Designing a minibinder against an actinomycete DUF6879 protein

The target was a DUF6879 domain-containing protein from Actinomycetes, or possibly one domain of it.

Target sequence: MLLAGDDWRRAFDAMEYEAWRLETLPVYRVPQEEDAIRRFLAGEPVTRQATQPWFDRVQAYVASGRSVGRVHIVTQPLSDYLRFEFDHYRHNVEAGEAVRVLDVTNRPNPLDGVQDFWMFDRSRIVLMHYEADGTQVSREVYGGDPEPFREYQRIALAESVPFEEYVKGLDA

The starting binder was an 84-residue minibinder: SKKEEDEKKMKKIDSLLTDAQFDSDFGIGDTDEQMERLAKAAASGAGSSADAKEAERLIAGMAKQAGMEVEEFRRLLKKVFERR

This is the structural model for those sequences.
């Protein structure tokens, strides 16, 4: 079953306690972001106002006792897209999102071959399908056993570091 | 029929617009402002301002996502906004 539009929004609305994302790609091609990326690369910082809809949503989830988190698997040097996305992550973390980074530059990727997904309440899996250039193709409800995805989450969390810690290391 | 085919495509476009408004967690700016610029571009065609150029790039990208030619997407997008 493919999710788009209001069905995708309702997957988040139906969350009882946790929405969690694995991000594996160095580039996501999102038409809405292309001009913002150009401005960022020209030196314009990403403002909180620019991220405000997601910021507000995360704050509301957290205020109601729910959590939102993600692990992004990266390889240095960071792509232009990742530098742009990391500038957004600063605001996401301020809103209360649990953003972590799994850097696999100098070690084997413990989640090699695992695709992007969202997992809701450790039970509802939505597979995120992309073309090789990072263009989103579809969102697919996974009808199988969620246990492998819980294991992917466990590994990702155990092997990653908090976003703010990761970024401090880059500046050093 | 042509009308029936157009209605199916318009539902697809409406779904893509809803996705764009919801998926601002990747740091897109004021989504309402982007939608307003997109509606203006669909209604009156491209201008030469930076805002107009941004809207045209967005139209091209969304047409690709929808699997439509840009001019067909623009025509149907205009109708979608007229209903909203």
């Amino acid at each position: 079953m493919l999710l788009a539009g209001d069905d995708w929004r309702r997957a988040f609305d139906a969350m009882e306690y946790e929405a969690w994302r694995l991000e594996t790609l160095p580039v996501y091609r999102v038409p809405q972001e292309e001009d913002a990326i150009r401005r960022f690369l020209a030196g314009e910082p990403v403002t909180r106002q620019a991220t405000q809809p997601w910021f507000d949503r995360v704050q509301a989830y957290v205020a109601s006792g729910r959590s939102v988190g993600r692990v992004h698997i990266v390889t240095q040097p960071l792509s232009d897209y990742l530098r742009f996305e990391f500038d957004h992550y600063r605001h996401n973390v301020e809103a209360g999102e649990a953003v972590r980074v799994l850097d696999v530059t100098n070690r084997p990727n413990p989640l090699d071959g695992v695709q992007d997904f969202w997992m809701f309440d450790r039970s509802r899996i939505v597979l995120m399908h992309y073309e090789a250039d990072g263009t989103q193709v579809s969102r697919e409800v996974y009808g199988g056993d969620p246990e492998p995805f819980r294991e992917y989450q466990r590994i990702a969390l155990a092997e990653s570091v908090p976003f703010e810690e990761y970024v401090k290391g880059l500046d050093a | 029929s042509k009308k029936e085919e157009d209605e199916k495509k318009m539902k697809k476009i409406d779904s893509l617009l809803t996705d764009a408004q919801f998926d601002s967690d990747f740091g897109i700016g004021d989504t309402d402002e982007q939608m307003e610029r997109l509606a203006k571009a669909a209604a009156s065609g491209a201008g030469s301002s930076a805002d107009a150029k941004e809207a045209e790039r967005l139209i091209a990208g969304m047409a690709k996502q929808a699997g439509m030619e840009v001019e067909e997407f623009r025509r149907l997008l205009k109708k979608v906004f007229e209903r909203r």

The site on the target combined aromatic residues (W8, F12, W54, H88), arginines (R21, R70, R139) and a partly acidic stretch from P31 to D35. The binder faced it mainly with its first helix, the following loop and its third helix. Nothing was measured: all structures and effects on binding were predicted by a model. Each candidate was made from, and compared with, the best design so far, called the template.

1. T18→Y and R57→Y placed tyrosines in the first and third helices. Binder T18 had rested against target G5 and D6, while binder R57 had formed a salt bridge with target D35. One would expect this candidate to bind far more weakly than the template. It could not be placed reliably on the target, so crowding at position 18 and loss of the bridge remained only possible causes.

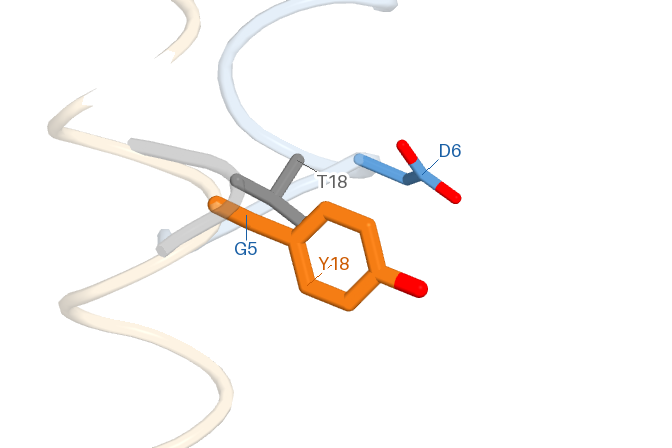
T18→Y beside target G5 and D6, with the old side chain gray, the new one orange and target residues blue. Dashes in these pictures mark polar contacts in a single prediction; only those that persist from model to model count as bonds in the text.

2. D19→S and D25→G removed two carboxylates. Binder D19 had paired with target R139 and hydrogen-bonded to the backbone of target G5; D25, in the loop, had grazed target W54, R70, N92 and W118. The predicted effect was to weaken binding. No dependable pose emerged, though serine could not have replaced the salt bridge, and glycine may have loosened the loop.

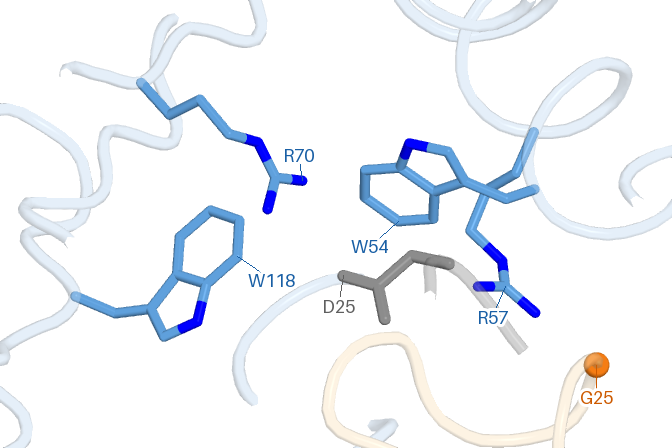
D25→G, laid onto the template's pose, near target W54, R57, R70 and W118.

3. D30→L replaced a loop aspartate that had no lasting contact with the target. After this change, the binder was predicted to hold on more tightly than the template. The leucine lay against target Q32, probably covering the nonpolar part of that side chain. Binder A20 and Q34 gave up contacts with Q32, but binder D23 gained a hydrogen bond to it, the S24 backbone bonded to target R70, and M62 met target P31. This candidate became the template.

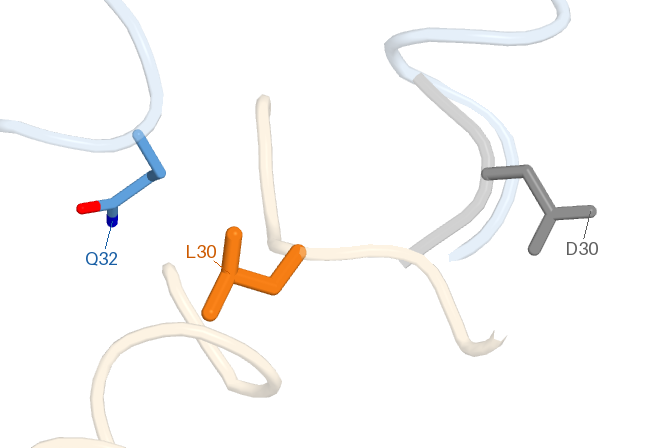
D30→L beside target Q32, with the old binder laid onto the new pose.

4. A20→G and Q65→R altered a first-helix alanine that had brushed target Q32 and a third-helix glutamine that had leaned on target P31. Incorporating both was predicted to reduce affinity sharply. The modelled placement was too uncertain to show why. Glycine may have destabilized the helix, or arginine may have fitted poorly.

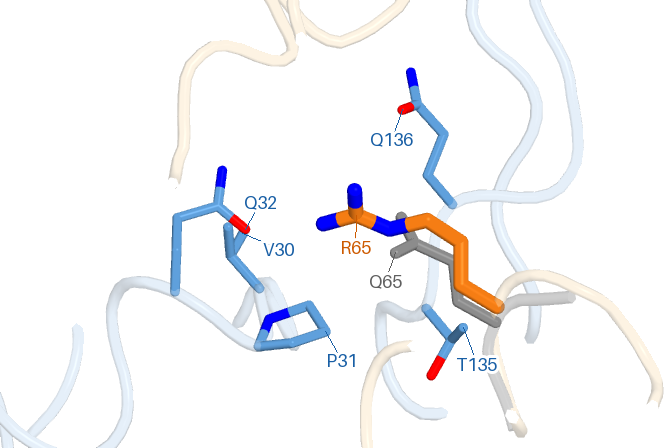
Q65→R, laid onto the template's pose, near target V30, P31, Q32, T135 and Q136.

5. A50→E added a charge to the binder's third helix, where the alanine had made no persistent target contact. In the model, this likely made the binder neither tighter nor looser. The glutamate also stayed clear of the target, presumably facing solvent, and was not kept.

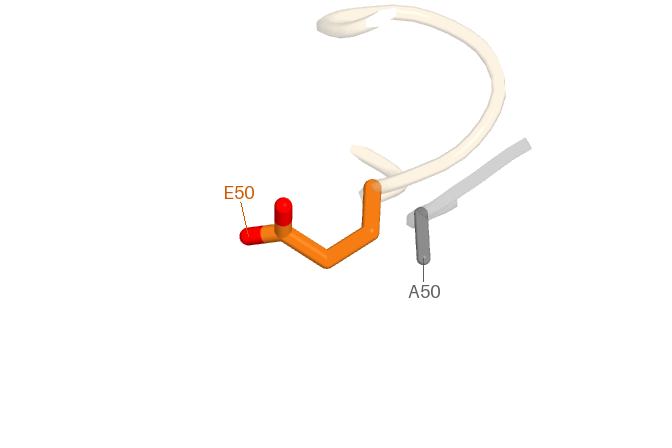
A50→E on the binder, with no target residue close enough to draw.

6. I28→S and R57→E came together. Binder I28 had nestled against target E33, F84 and H88, and binder R57 had bridged to target D35 while lying near the like-charged R38. Owing to these changes, the predicted interaction was undermined. Serine still touched target E33 and bonded through its backbone to target Q32, and the glutamate paired with target R38, but binder F26 lost contact with target E33. The new salt bridge apparently did not repay the losses.

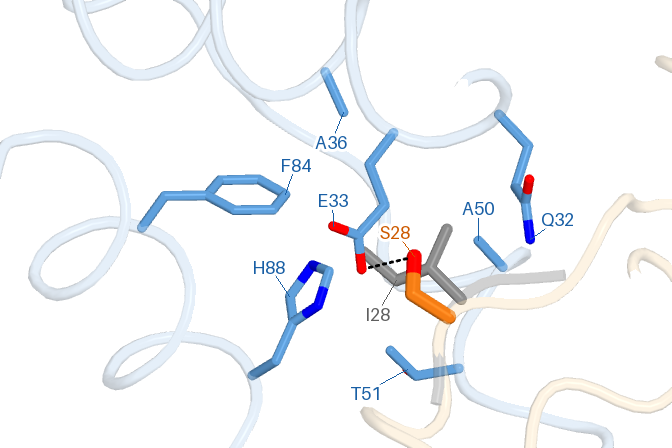
I28→S among target Q32, E33, A36, A50, T51, F84 and H88.

7. A20→Q and F22→I both fell in the first helix. Binder A20 had only skimmed target Q32, whereas F22 had sat against target W8, R9, F12 and R57. One would expect this variant to bind more weakly than the template. Glutamine hydrogen-bonded to target Q32, but isoleucine reached only R9, and the binder's S24 backbone lost its bond to target R70. Isoleucine's branched shape, or the added bulk at position 20, may have disturbed the adjoining loop.

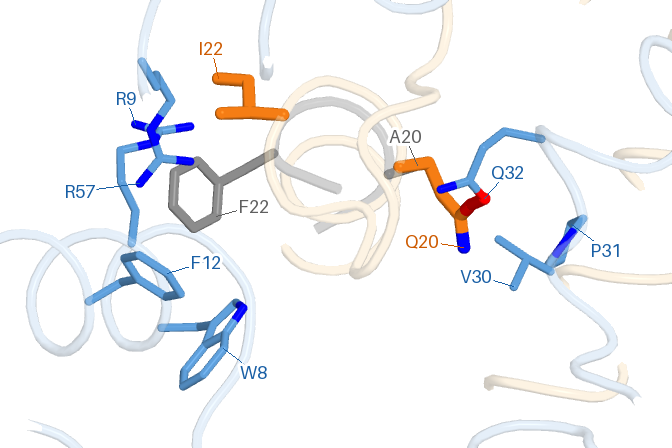
F22→I and A20→Q with target W8, R9, F12, V30, P31, Q32 and R57.

8. I28→S was paired this time with E54→V. Binder I28 had touched target E33, F84 and H88; E54 had bridged to target R39 but also pressed against the like-charged D35. The computed effect was to leave binding about as it was, and the template stayed. Serine hydrogen-bonded to target E33 and H88, while valine touched D35 with neither the repulsion nor the bridge. These trades probably balanced, which cast suspicion on R57→E in candidate 6.

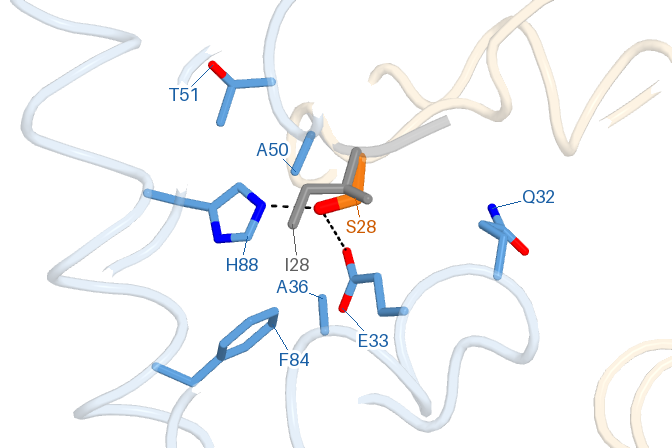
I28→S with target Q32, E33, A36, A50, T51, F84 and H88 around it.

9. D19→P and S24→Y replaced two small polar residues. Binder D19 had held target G5 and R139, while S24 had bonded to target W8 and R70 and lain against F12 and W54. After these changes, the binder was expected to hold on far more loosely. No trustworthy pose was found. Proline could have distorted the first helix, and tyrosine may have been too large for the serine's aromatic niche.

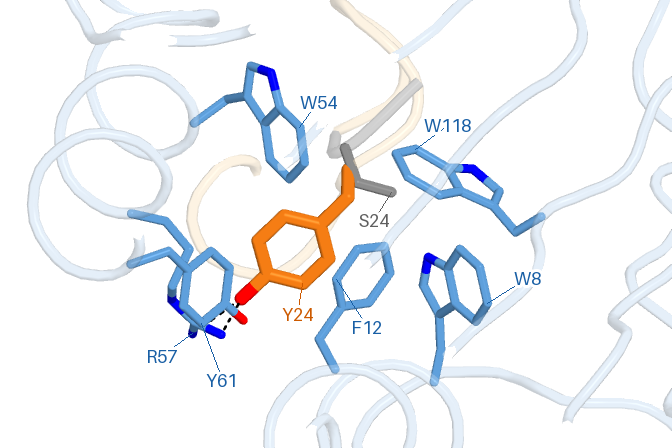
S24→Y near target W8, F12, W54, R57, Y61 and W118.

10. F26→K exchanged a loop ring that had contacted target Y28, V30, E33 and E85, its backbone bonded to target H88. Incorporating lysine was not predicted to alter affinity appreciably, and it was not kept. It preserved most of those contacts and formed a salt bridge with target E23, but approached target R21. Attraction and repulsion may have roughly cancelled.

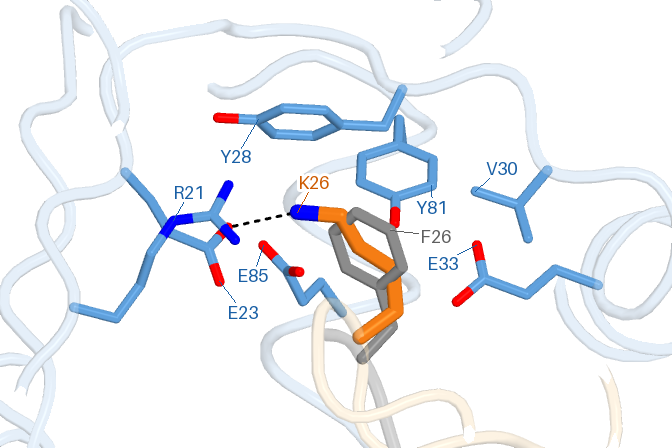
F26→K among target R21, E23, Y28, V30, E33, Y81 and E85.

11. D23→L replaced a loop aspartate that had hydrogen-bonded to target Q32 while sitting near the like-charged target E33. By the prediction, this likely made a looser binder. Leucine scarcely reached Q32. Although binder G29 gained a backbone bond to target A50, binder S24 lost target W8 and F12, and D25 lost its bond to target W118. The bulky side chain seemed to have unsettled its neighbours.

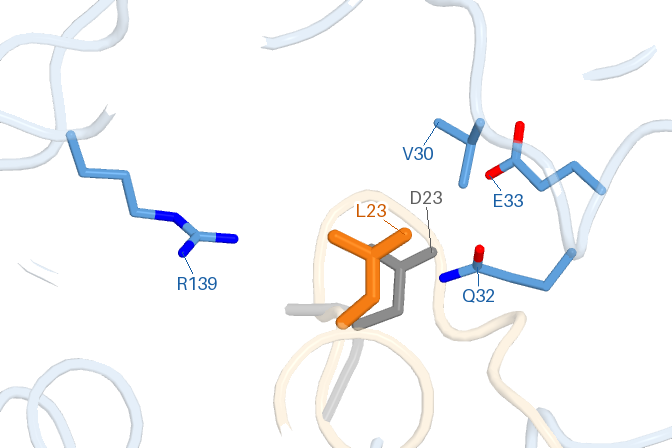
D23→L near target V30, Q32, E33 and R139.

12. F26→A and M62→G trimmed two large side chains. Binder F26 had lain against target Y28, V30, E33 and E85, and M62, in the third helix, against target P31. As a result of the pair, the modelled interaction was weakened. Alanine retained only target E33 and the backbone bond to H88, and glycine lost P31. Reduced packing or a floppier helix could have been responsible, but neither change was tried alone.

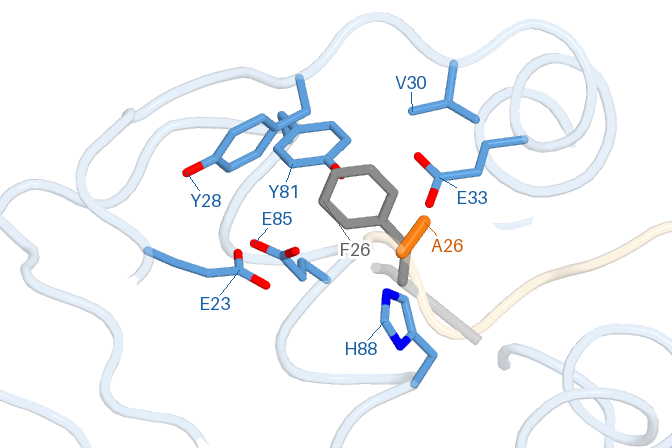
F26→A among target E23, Y28, V30, E33, Y81, E85 and H88.

13. F22→L and F26→R removed two rings, the first from target W8, R9, F12 and R57, the second from target Y28, V30, E33 and E85. One would expect this candidate to bind about as tightly as the template, which was retained. Leucine kept target R9 and made a backbone bond to target R57. Arginine bridged to target E23, E33 and E85 and bonded to Y81, though near target R21 and R70. Its polar gains may have offset thinner packing at position 22.

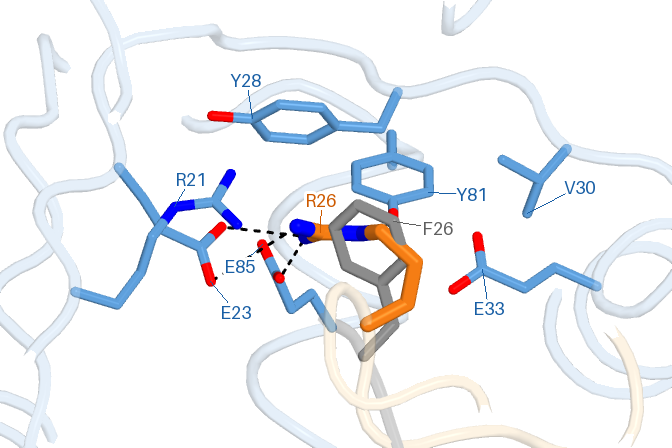
F26→R among target R21, E23, Y28, V30, E33, Y81 and E85.

14. F26→W enlarged the ring that had faced target Y28, V30, E33 and E85. What this did to predicted binding was leave it essentially unchanged. Tryptophan kept those contacts, reached target E23 and hydrogen-bonded to target Y81. The extra contacts did not explain the flat result, and the change was not carried forward.

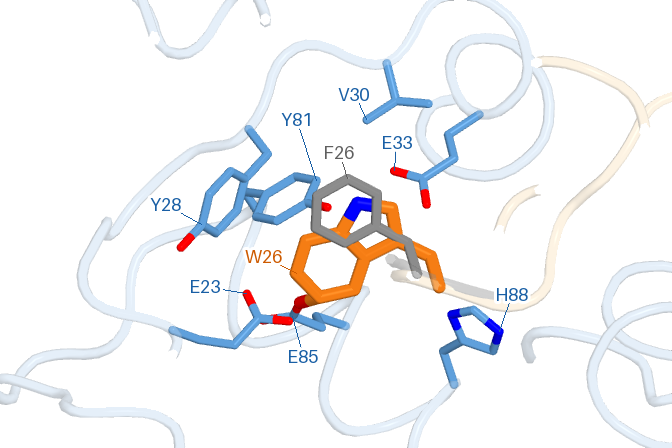
F26→W among target E23, Y28, V30, E33, Y81, E85 and H88.

15. D19→Y and F22→D reversed the order of acid and ring along the first helix. Binder D19 had engaged target G5 and R139, and F22 had covered target W8, R9, F12 and R57. Afterwards, the binder was predicted to hold on much more loosely. The pose shifted: the new aspartate took over G5 and R139, tyrosine lay against target Q136, S138 and R139, and binder T18 left G5. Recovering the salt bridge apparently came at the expense of the wider fit.

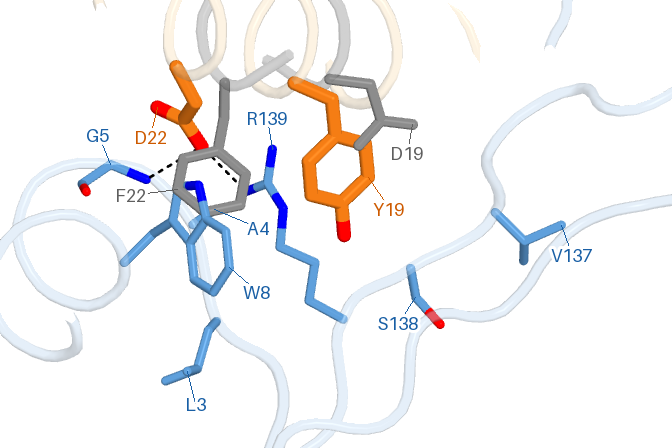
F22→D and D19→Y near target L3, A4, G5, W8, V137, S138 and R139, with the old binder laid onto the new pose.

16. S15→D and F26→N changed a first-helix serine that had touched target A4 and the ring beside target Y28, V30, E33 and E85. Incorporating both was predicted to boost affinity, and this candidate became the template. Aspartate contacted target A4 and G5. Asparagine kept target E33 and the backbone bond to H88, and hydrogen-bonded to target Y81. A small amide may have suited these polar surroundings, but tryptophan and arginine had also bonded to Y81 without net gain, so the credit could not be assigned.

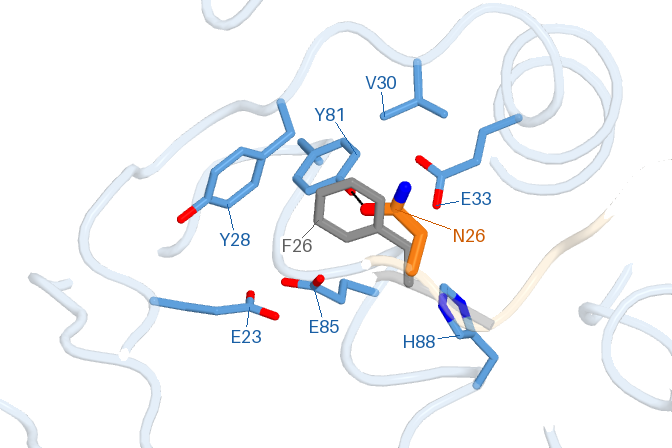
F26→N among target E23, Y28, V30, E33, Y81, E85 and H88.

17. D19→L and L58→P affected the first and third helices. Binder D19 had bonded to target G5 and R139, and L58 had rested on target P31 and Q32. According to the model, the pair likely made a far looser binder. No reliable arrangement of the complex emerged. Leucine could not have supplied the aspartate's polar bonds, and proline may have kinked the third helix.

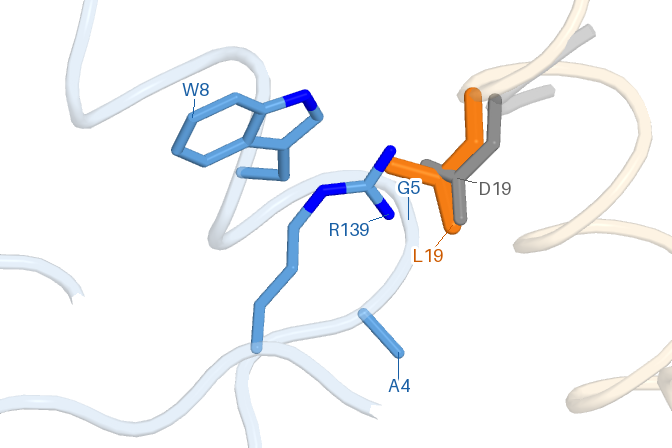
D19→L near target A4, G5, W8 and R139.

18. D23→A and G29→A put two alanines in the loop. Binder D23 had bonded to target Q32 close to the acidic target E33, and G29 had lightly touched target A50. Owing to these changes, the predicted interaction was reinforced, and both were kept. Binder A29 made a backbone-to-backbone bond with target A50 and met P53, while A23 just grazed target W54. Binder D25 gained a salt bridge to target R139, N26 a hydrogen bond to target E33, and I28 a backbone bond to target Q32. Alanine may have relieved repulsion at position 23 without leucine's bulk and stiffened the loop at 29, though their shares were not separated.

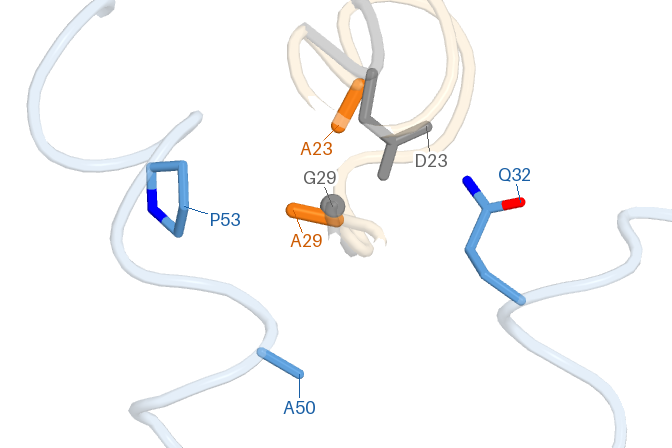
G29→A and D23→A with target Q32, A50 and P53.

Candidate 18 was the best design overall and was predicted to bind far more tightly than the start. It carried S15→D, D23→A, F26→N, G29→A and D30→L.

Final sequence: SKKEEDEKKMKKIDDLLTDAQFASDNGIALTDEQMERLAKAAASGAGSSADAKEAERLIAGMAKQAGMEVEEFRRLLKKVFERR

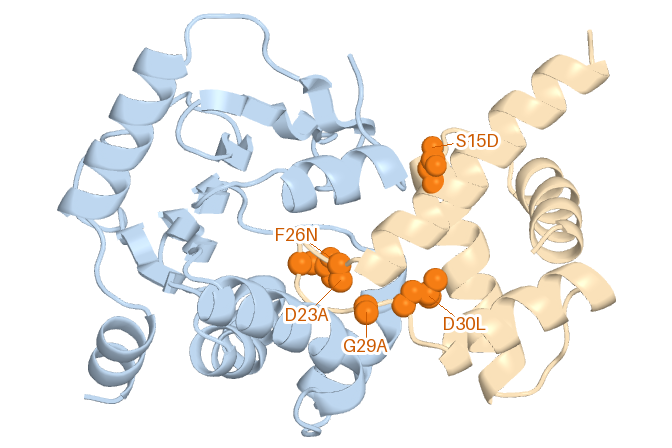
The whole final complex, with the target pale blue, the binder pale orange and side chains that differ from the start as orange spheres.

In the binder's first helix, the predictions favored an aspartate at 19 to meet target G5 and R139. Every candidate lacking it fared worse, although each carried a second change. Phenylalanine at 22 covered target W8 and F12, with leucine tolerated alongside F26→R, and aspartate at 15 belonged to a favored pair.

In the loop, they favored a small serine at 24 against the target's aromatic residues, an aspartate at 25 between target R21 and R139, and alanines at 23 and 29 together. Leucine at 30, against target Q32, was the only gain traced to a single change. Position 26 accepted aromatic or basic side chains, with asparagine in the best design, and position 28 took isoleucine or, in one pairing, serine.

In the third helix, the favored designs kept hydrophobic residues at 58 and 62 over target P31 and an arginine at 57 opposite target D35. The predictions argued against leucine at 23 and, less directly because the changes came in pairs, against tyrosine at 18 or 24, an acid at 22 or 57, and proline or glycine in the contacting helices.